User: How does a small protein grip a surface where oily side chains lie among charged ones, given that burying the first sheds water while burying the second calls for a partner? The target is a Fido domain-containing protein from Spirochaeta thermophila.

Target sequence: MPIAGTFCIPRIRESLQGFKKAFPSINRRLSVQREDFTDTLLEHILLAYQFLNRLLSRGIDIFSPAGLYALLEVNHLVMCGNDPATRLSFHLHIEETRRRYQENIDLILPWVRKARGKLPPFAFITEFYIKCLSHPQLFVEGNHRSGNILVNYLLVSEGFPPFIVTPETGYEYLELSGAVKFSSKEKVLDTVLPLKKAKKRLMRLFREHGDARYLA

Starting minibinder: MAFALIEAFFEKNGYDPDLLLDLLIESPEFPKFYQSFLKKFKEIKSLEEVFKYLDKNVKDIIKEYLKKK

The predicted pose of the binder on its target:
Amino acid sequence: MPIAGTFCIPRIRESLQGFKKAFPSINRRLSVQREDFTDTLLEHILLAYQFLNRLLSRGIDIFSPAGLYALLEVNHLVMCGNDPATRLSFHLHIEETRRRYQENIDLILPWVRKARGKLPPFAFITEFYIKCLSHPQLFVEGNHRSGNILVNYLLVSEGFPPFIVTPETGYEYLELSGAVKFSSKEKVLDTVLPLKKAKKRLMRLFREHGDARYLA
Amino acid sequence: MAFALIEAFFEKNGYDPDLLLDLLIESPEFPKFYQSFLKKFKEIKSLEEVFKYLDKNVKDIIKEYLKKK
């Protein structure tokens, strides 16, 4: 069956512009501060959503062979945009990202095959997000942005509205996302407890703050 | 990497950029080519080289795919 919705790019742009304006204030409150949320970064995120609309309209499973190539392309769009000359100028970073992705997605796919269809959708999707961000991270860079975008693809594919960060949700989301980054996939017992709590809060955030206005 | 470059090649040659997804899903030959392109691209130094490689290796796959449509 075709997927019911696609991303509404103008509404996502509008909300991300508001978040960009609020970002310096949010960033000062974070436990671990982030680099600026620039216009270039925002445009690259929008390119990724535009790209994923082409997959949504075709009903492509992101975990199919075609989907796995697209998953990597989301990160390339986030980091480098879609200009061919720019892609070539960053070819070493792009190849290192492809190599790391191949190693790390191969670690995640057995879990996907086992858990998919057995876990509730929000539990599956949130755990996938965590696996993309924990050590080892799925990509060299841009894991937080790519992870959120991929979560949104999975949410919309399952018939749920996407979560786009706003000034009101930004602090909690970024704090939780940062907490996940300092974890690893094979955690010592003490770090597992904070990660389990972060997972519950992320899942609640995705479930409660997904918004249908971001669907076209 | 490969989506943006192949789509640019498609636009240059008058193909629909969405053909890339069609080829990955439906063409028996294109996924093999795509894997070869990813490996070759590790060593590519210019856009001219990319387009020359694509011109040499992908047009026949596209032709056969479109012929069967």

Reply: Every structure and outcome here is a computed prediction, untested by experiment. The site is mostly helical. Initially, binder F3 lies against target F51 and Y69, L21 against L55, and L47 against P84 and L88, while binder E7, D18 and D22 form salt bridges with target R54 or R58.

User: If I25Q and K39E go into the binder, is the complex more or less stable?

Reply: More stable, by prediction, so both stay. In helix 2, Q25 rests against target I60, as isoleucine does. In helix 3, K39 has no lasting contact, while E39 grazes target R98. An acid may suit that arginine, but neither swap is tested alone.

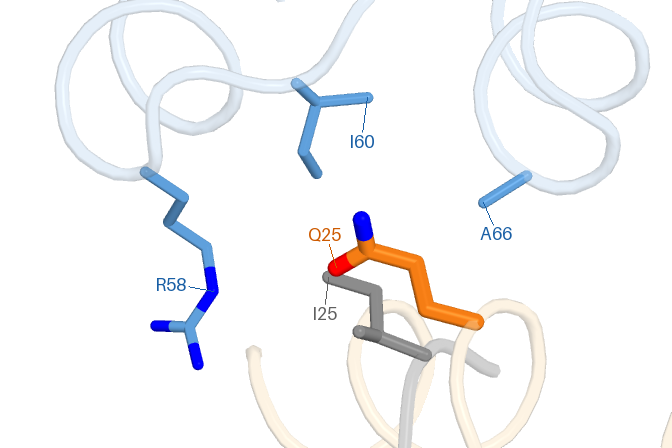
I25Q near target R58, I60 and A66, with the old side chain gray, the new one orange and target residues blue. Each close-up shows one of several predicted models, with close polar atoms joined by dashes; some don't hold up in repeat predictions, and the text doesn't count them.

User: Would you expect M1S to help this binder engage the target?

Reply: No, it should hinder engagement. At the binder's flexible N-terminus, methionine lies along target R87, H91 and I94. Serine hydrogen-bonds to R87 but loses H91, perhaps a poor trade here. M1 stays.

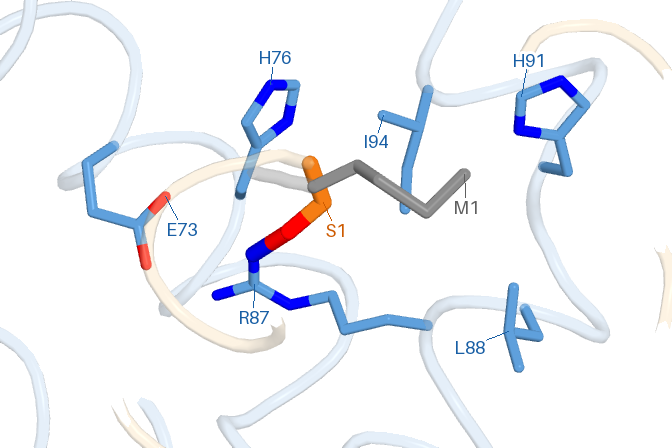
M1S with target E73, H76, R87, L88, H91 and I94.

User: Does the M1D variant bind more tightly than the best design so far?

Reply: No, predicted binding is weaker. Aspartate gives up methionine's contacts and sits against target H76, close to E73, whose negative charge probably repels it.

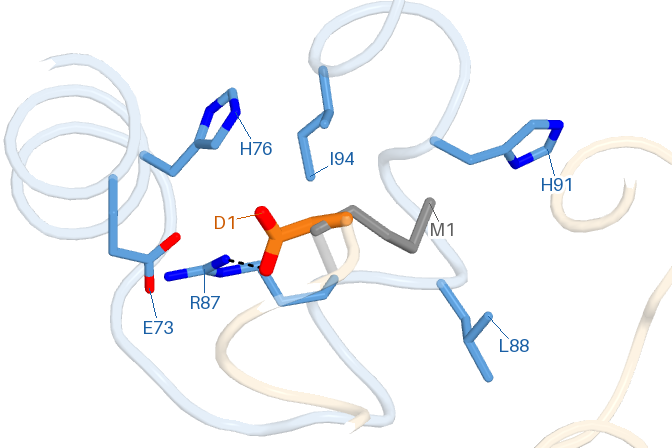
M1D with target E73, H76, R87, L88, H91 and I94.

User: I need at least a match for the best design so far. Do E7G, D22S and Q25D together clear that bar?

Reply: No, they are predicted to fall far short. Binder E7 and D22 normally pair with target R54 and R58, and Q25 touches I60. The variant has no reliable placement, so its contacts are unknown. Removing those acids is a plausible cause, though glycine may also loosen helix 1, and Q25D could contribute.

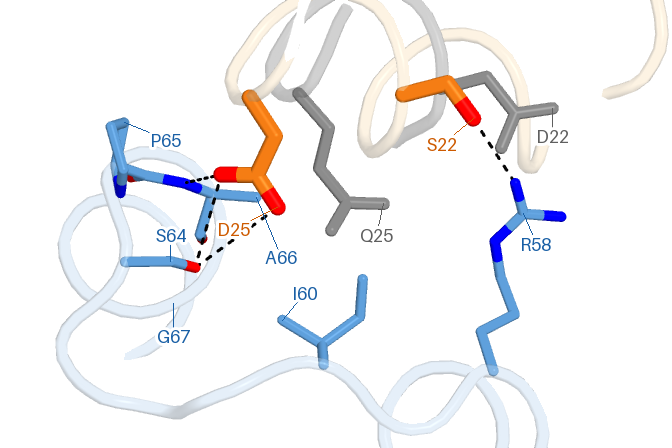
Q25D and D22S near target R58, I60, S64, P65, A66 and G67.

User: Is P31R better, worse or the same for binding?

Reply: Better in the prediction, and it is kept. In helix 3, proline only brushes target Y69, whereas the long arginine reaches P65. Binder Q25 also leaves target I60 to hydrogen-bond with S64 and the backbone of A66, and M1 picks up L88. The benefit may thus be partly indirect.

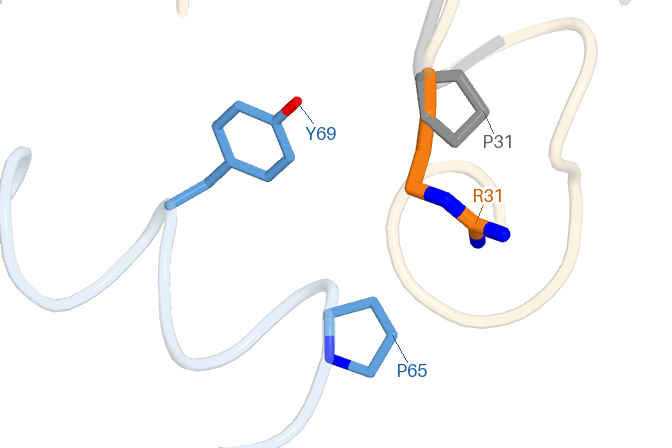
P31R with target P65 and Y69.

User: With R31 in place, does M1S cost us anything?

Reply: Yes, some predicted binding is lost, so M1 remains. Serine hydrogen-bonds to target E73 and touches H76, abandoning methionine's contacts with R87, L88, H91 and I94. Binder E39 also ends up near the like-charged target E95.

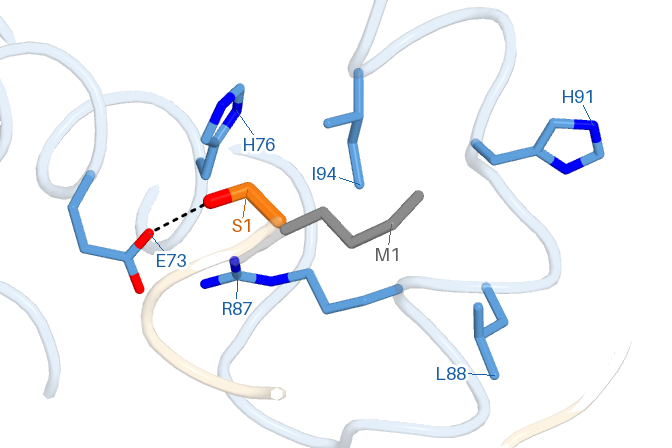
M1S beside target E73, H76, R87, L88, H91 and I94.

User: Does L38K make the complex more or less stable?

Reply: Much less stable, as modelled. Leucine in helix 3 leans on target R98. Lysine does too, but puts positive charge beside positive charge, the likely problem. Binder E39 again approaches target E95, and M1 loses L88.

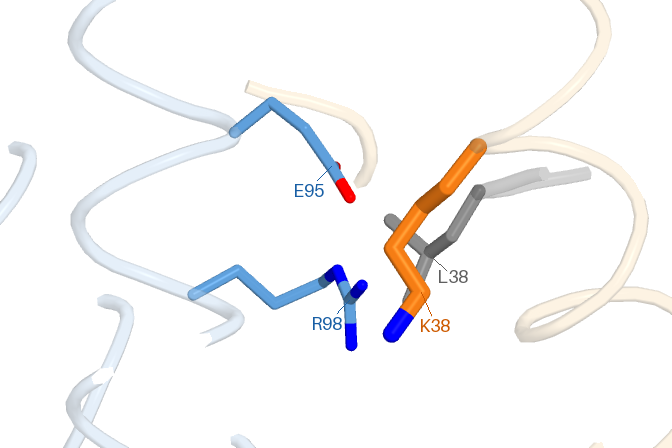
L38K with target E95 and R98.

User: Would you expect F3I with Y34W to help engagement?

Reply: No, they should hinder it. In helix 1, isoleucine retains phenylalanine's contacts with target F51, Y69 and E73 but misses A70. In helix 3, tryptophan meets Y69 just as tyrosine does. The smaller I3 may fill its space less well, but the bulkier W34 could also be responsible.

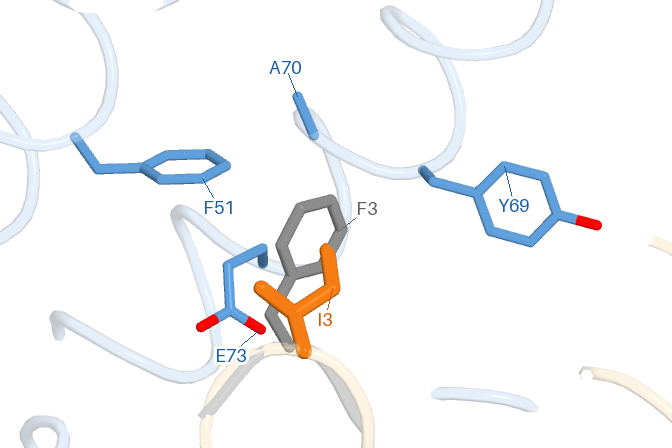
F3I with target F51, Y69, A70 and E73.

User: Does Q35D bind more tightly than the best design so far?

Reply: Yes, it is predicted to, and it carries forward. Both side chains hydrogen-bond to target Y69 from helix 3, but the shorter aspartate also nestles against it. A carboxylate is a good acceptor for a tyrosine hydroxyl, which may explain the gain. Elsewhere, binder V50 reaches target L88, while K42 eases away from E95.

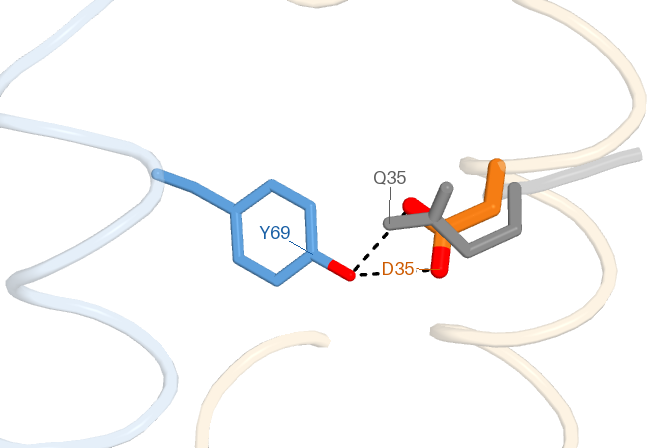
Q35D with target Y69.

User: Is L21E at least as good as the best design so far?

Reply: No, its predicted binding falls far short. Leucine in helix 2 sits among target R54, L55 and I60. Glutamate forms salt bridges with R54 and R58 but loses L55, and binder P17 loses its backbone hydrogen bond to R54. The new ion pairs apparently cannot repay putting a charge in an oily spot.

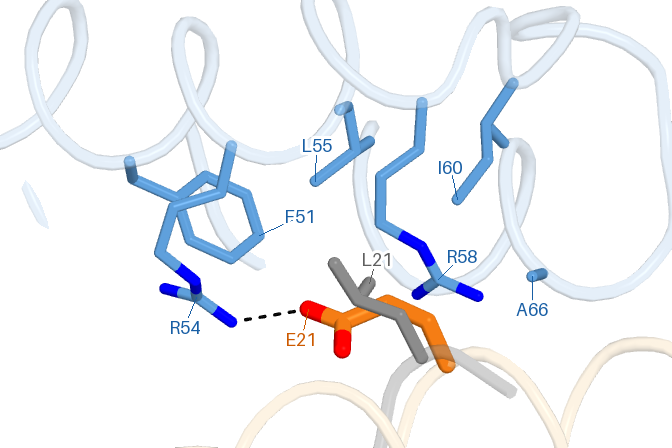
L21E with target F51, R54, L55, R58, I60 and A66.

User: Is A4L with L38A better, worse or the same?

Reply: Better, according to the prediction, so both are kept. In helix 1, alanine touches only target R87, while leucine extends to N82 and P84. A38 still meets R98 despite its smaller size. Binder K42 settles back against target E95, though V50 loses L88 and P17 its bond to R54. Leucine's wider coverage is a plausible cause, but the swaps are not separated.

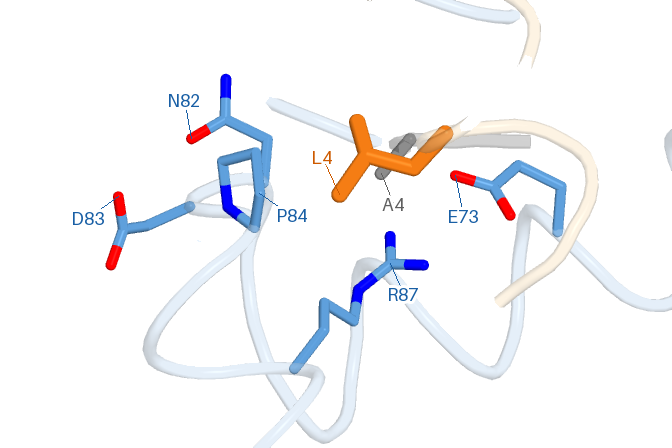
A4L with target E73, N82, D83, P84 and R87.

User: Do L4A, D18L and R31M together cost us anything?

Reply: Yes, a great deal of predicted binding. A4 retreats from target N82 and P84. L18 touches R54 and R58 but cannot form aspartate's salt bridges. M31 only skims P65 and Y69, where arginine sits snugly, and binder Q25 loses its hydrogen bonds to S64 and A66. Any of these could contribute.

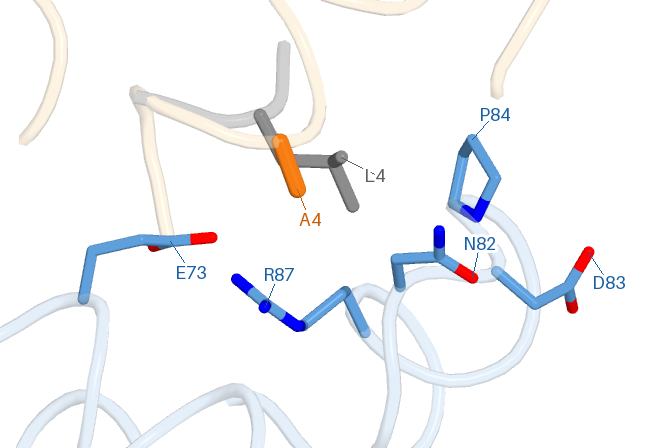
L4A with target E73, N82, D83, P84 and R87.

User: On the current best design, does M1S make the complex more or less stable?

Reply: About equally stable in the prediction, so M1 is retained. Serine loses target L88 and H91, but stays against R87 and I94 and hydrogen-bonds to both E73 and R87. That pairing may offset the lost bulk, suggesting that serine's value depends on the surrounding design.

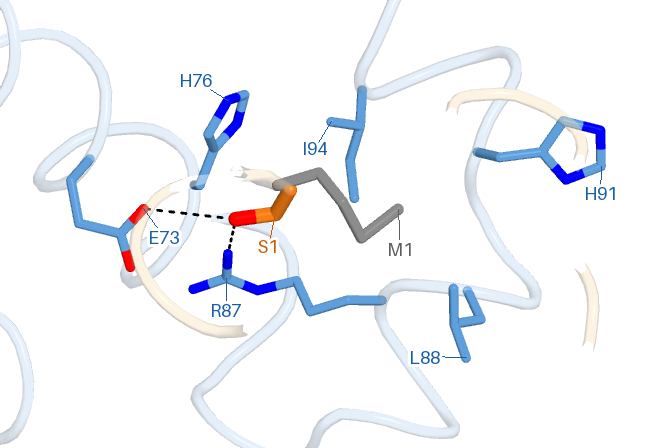
M1S among target E73, H76, R87, L88, H91 and I94.

User: Would you expect M1S, F41E and I44F together to help?

Reply: Yes, they should help, and all are adopted. S1 trades methionine's contacts for hydrogen bonds to target E73 and R87 and contact with H76. In helix 3, F41 has no persistent contact by now, and E41 only grazes target L88 and I94. Loop residue 44 brushes L88 either way. Binder L5 gains L88, A8 gains P84, and P17 recovers its bond to R54. Serine alone makes little difference, so the other swaps probably matter, though their faint contacts don't show how.

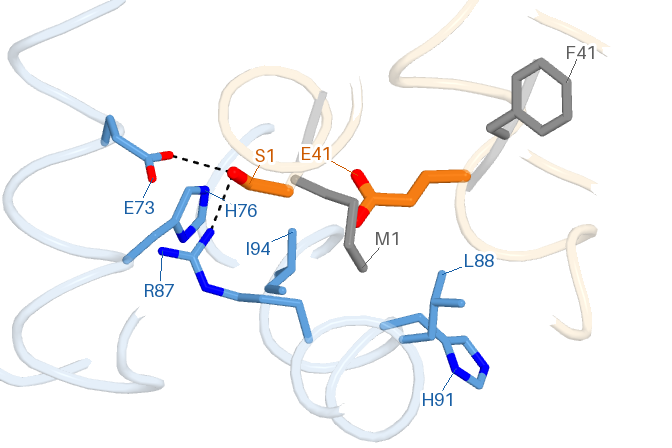
M1S and F41E near target E73, H76, R87, L88, H91 and I94.

User: Does Y34H bind more tightly than the best design so far?

Reply: No, predicted binding is essentially unchanged, and Y34 stays. Histidine lies against target Y69 as tyrosine does, so a smaller ring seems sufficient.

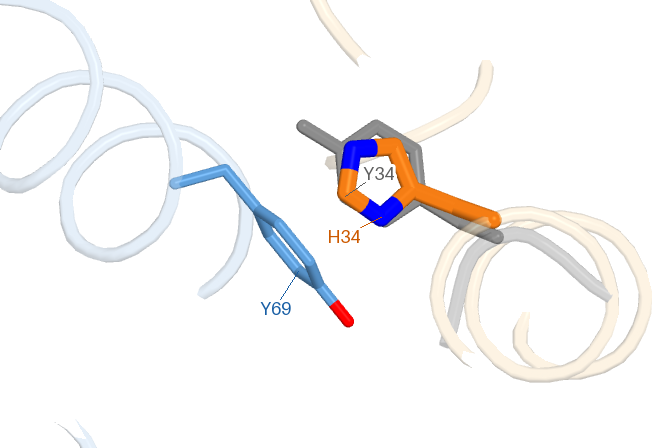
Y34H with target Y69.

User: Which design is best overall, and what does this target want?

Reply: The best carries M1S, A4L, I25Q, P31R, Q35D, L38A, K39E, F41E and I44F, and is predicted to bind far better than the start.

Final sequence: SAFLLIEAFFEKNGYDPDLLLDLLQESPEFRKFYDSFAEKEKEFKSLEEVFKYLDKNVKDIIKEYLKKK

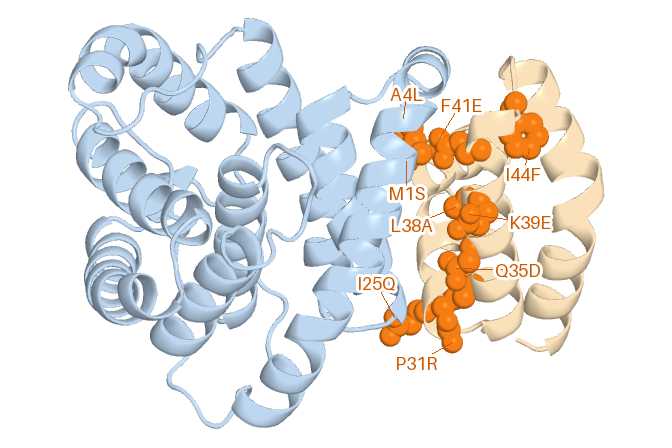
The final complex, with the target pale blue, the binder pale orange and side chains changed from the start as orange spheres.

The predictions favor nonpolar binder residues on the oily patches: L21 against target L55 and I60, F3 against F51, and L4, L5, L47 and V50 across the P84 and L88 region. They favor acids at binder 7, 18 and 22 facing R54 and R58, though that evidence comes from combined swaps. Around target Y69, they favor aspartate at 35, a ring at 34 and arginine at 31, with Q25 hydrogen-bonding to S64 and A66 nearby. Position 1 takes methionine, or serine where it can bond to both E73 and R87.

They disfavor an acid at binder 1 beside target E73, a positive charge at 38 beside R98, and trading the leucine at 21 for a charge, even one that makes salt bridges.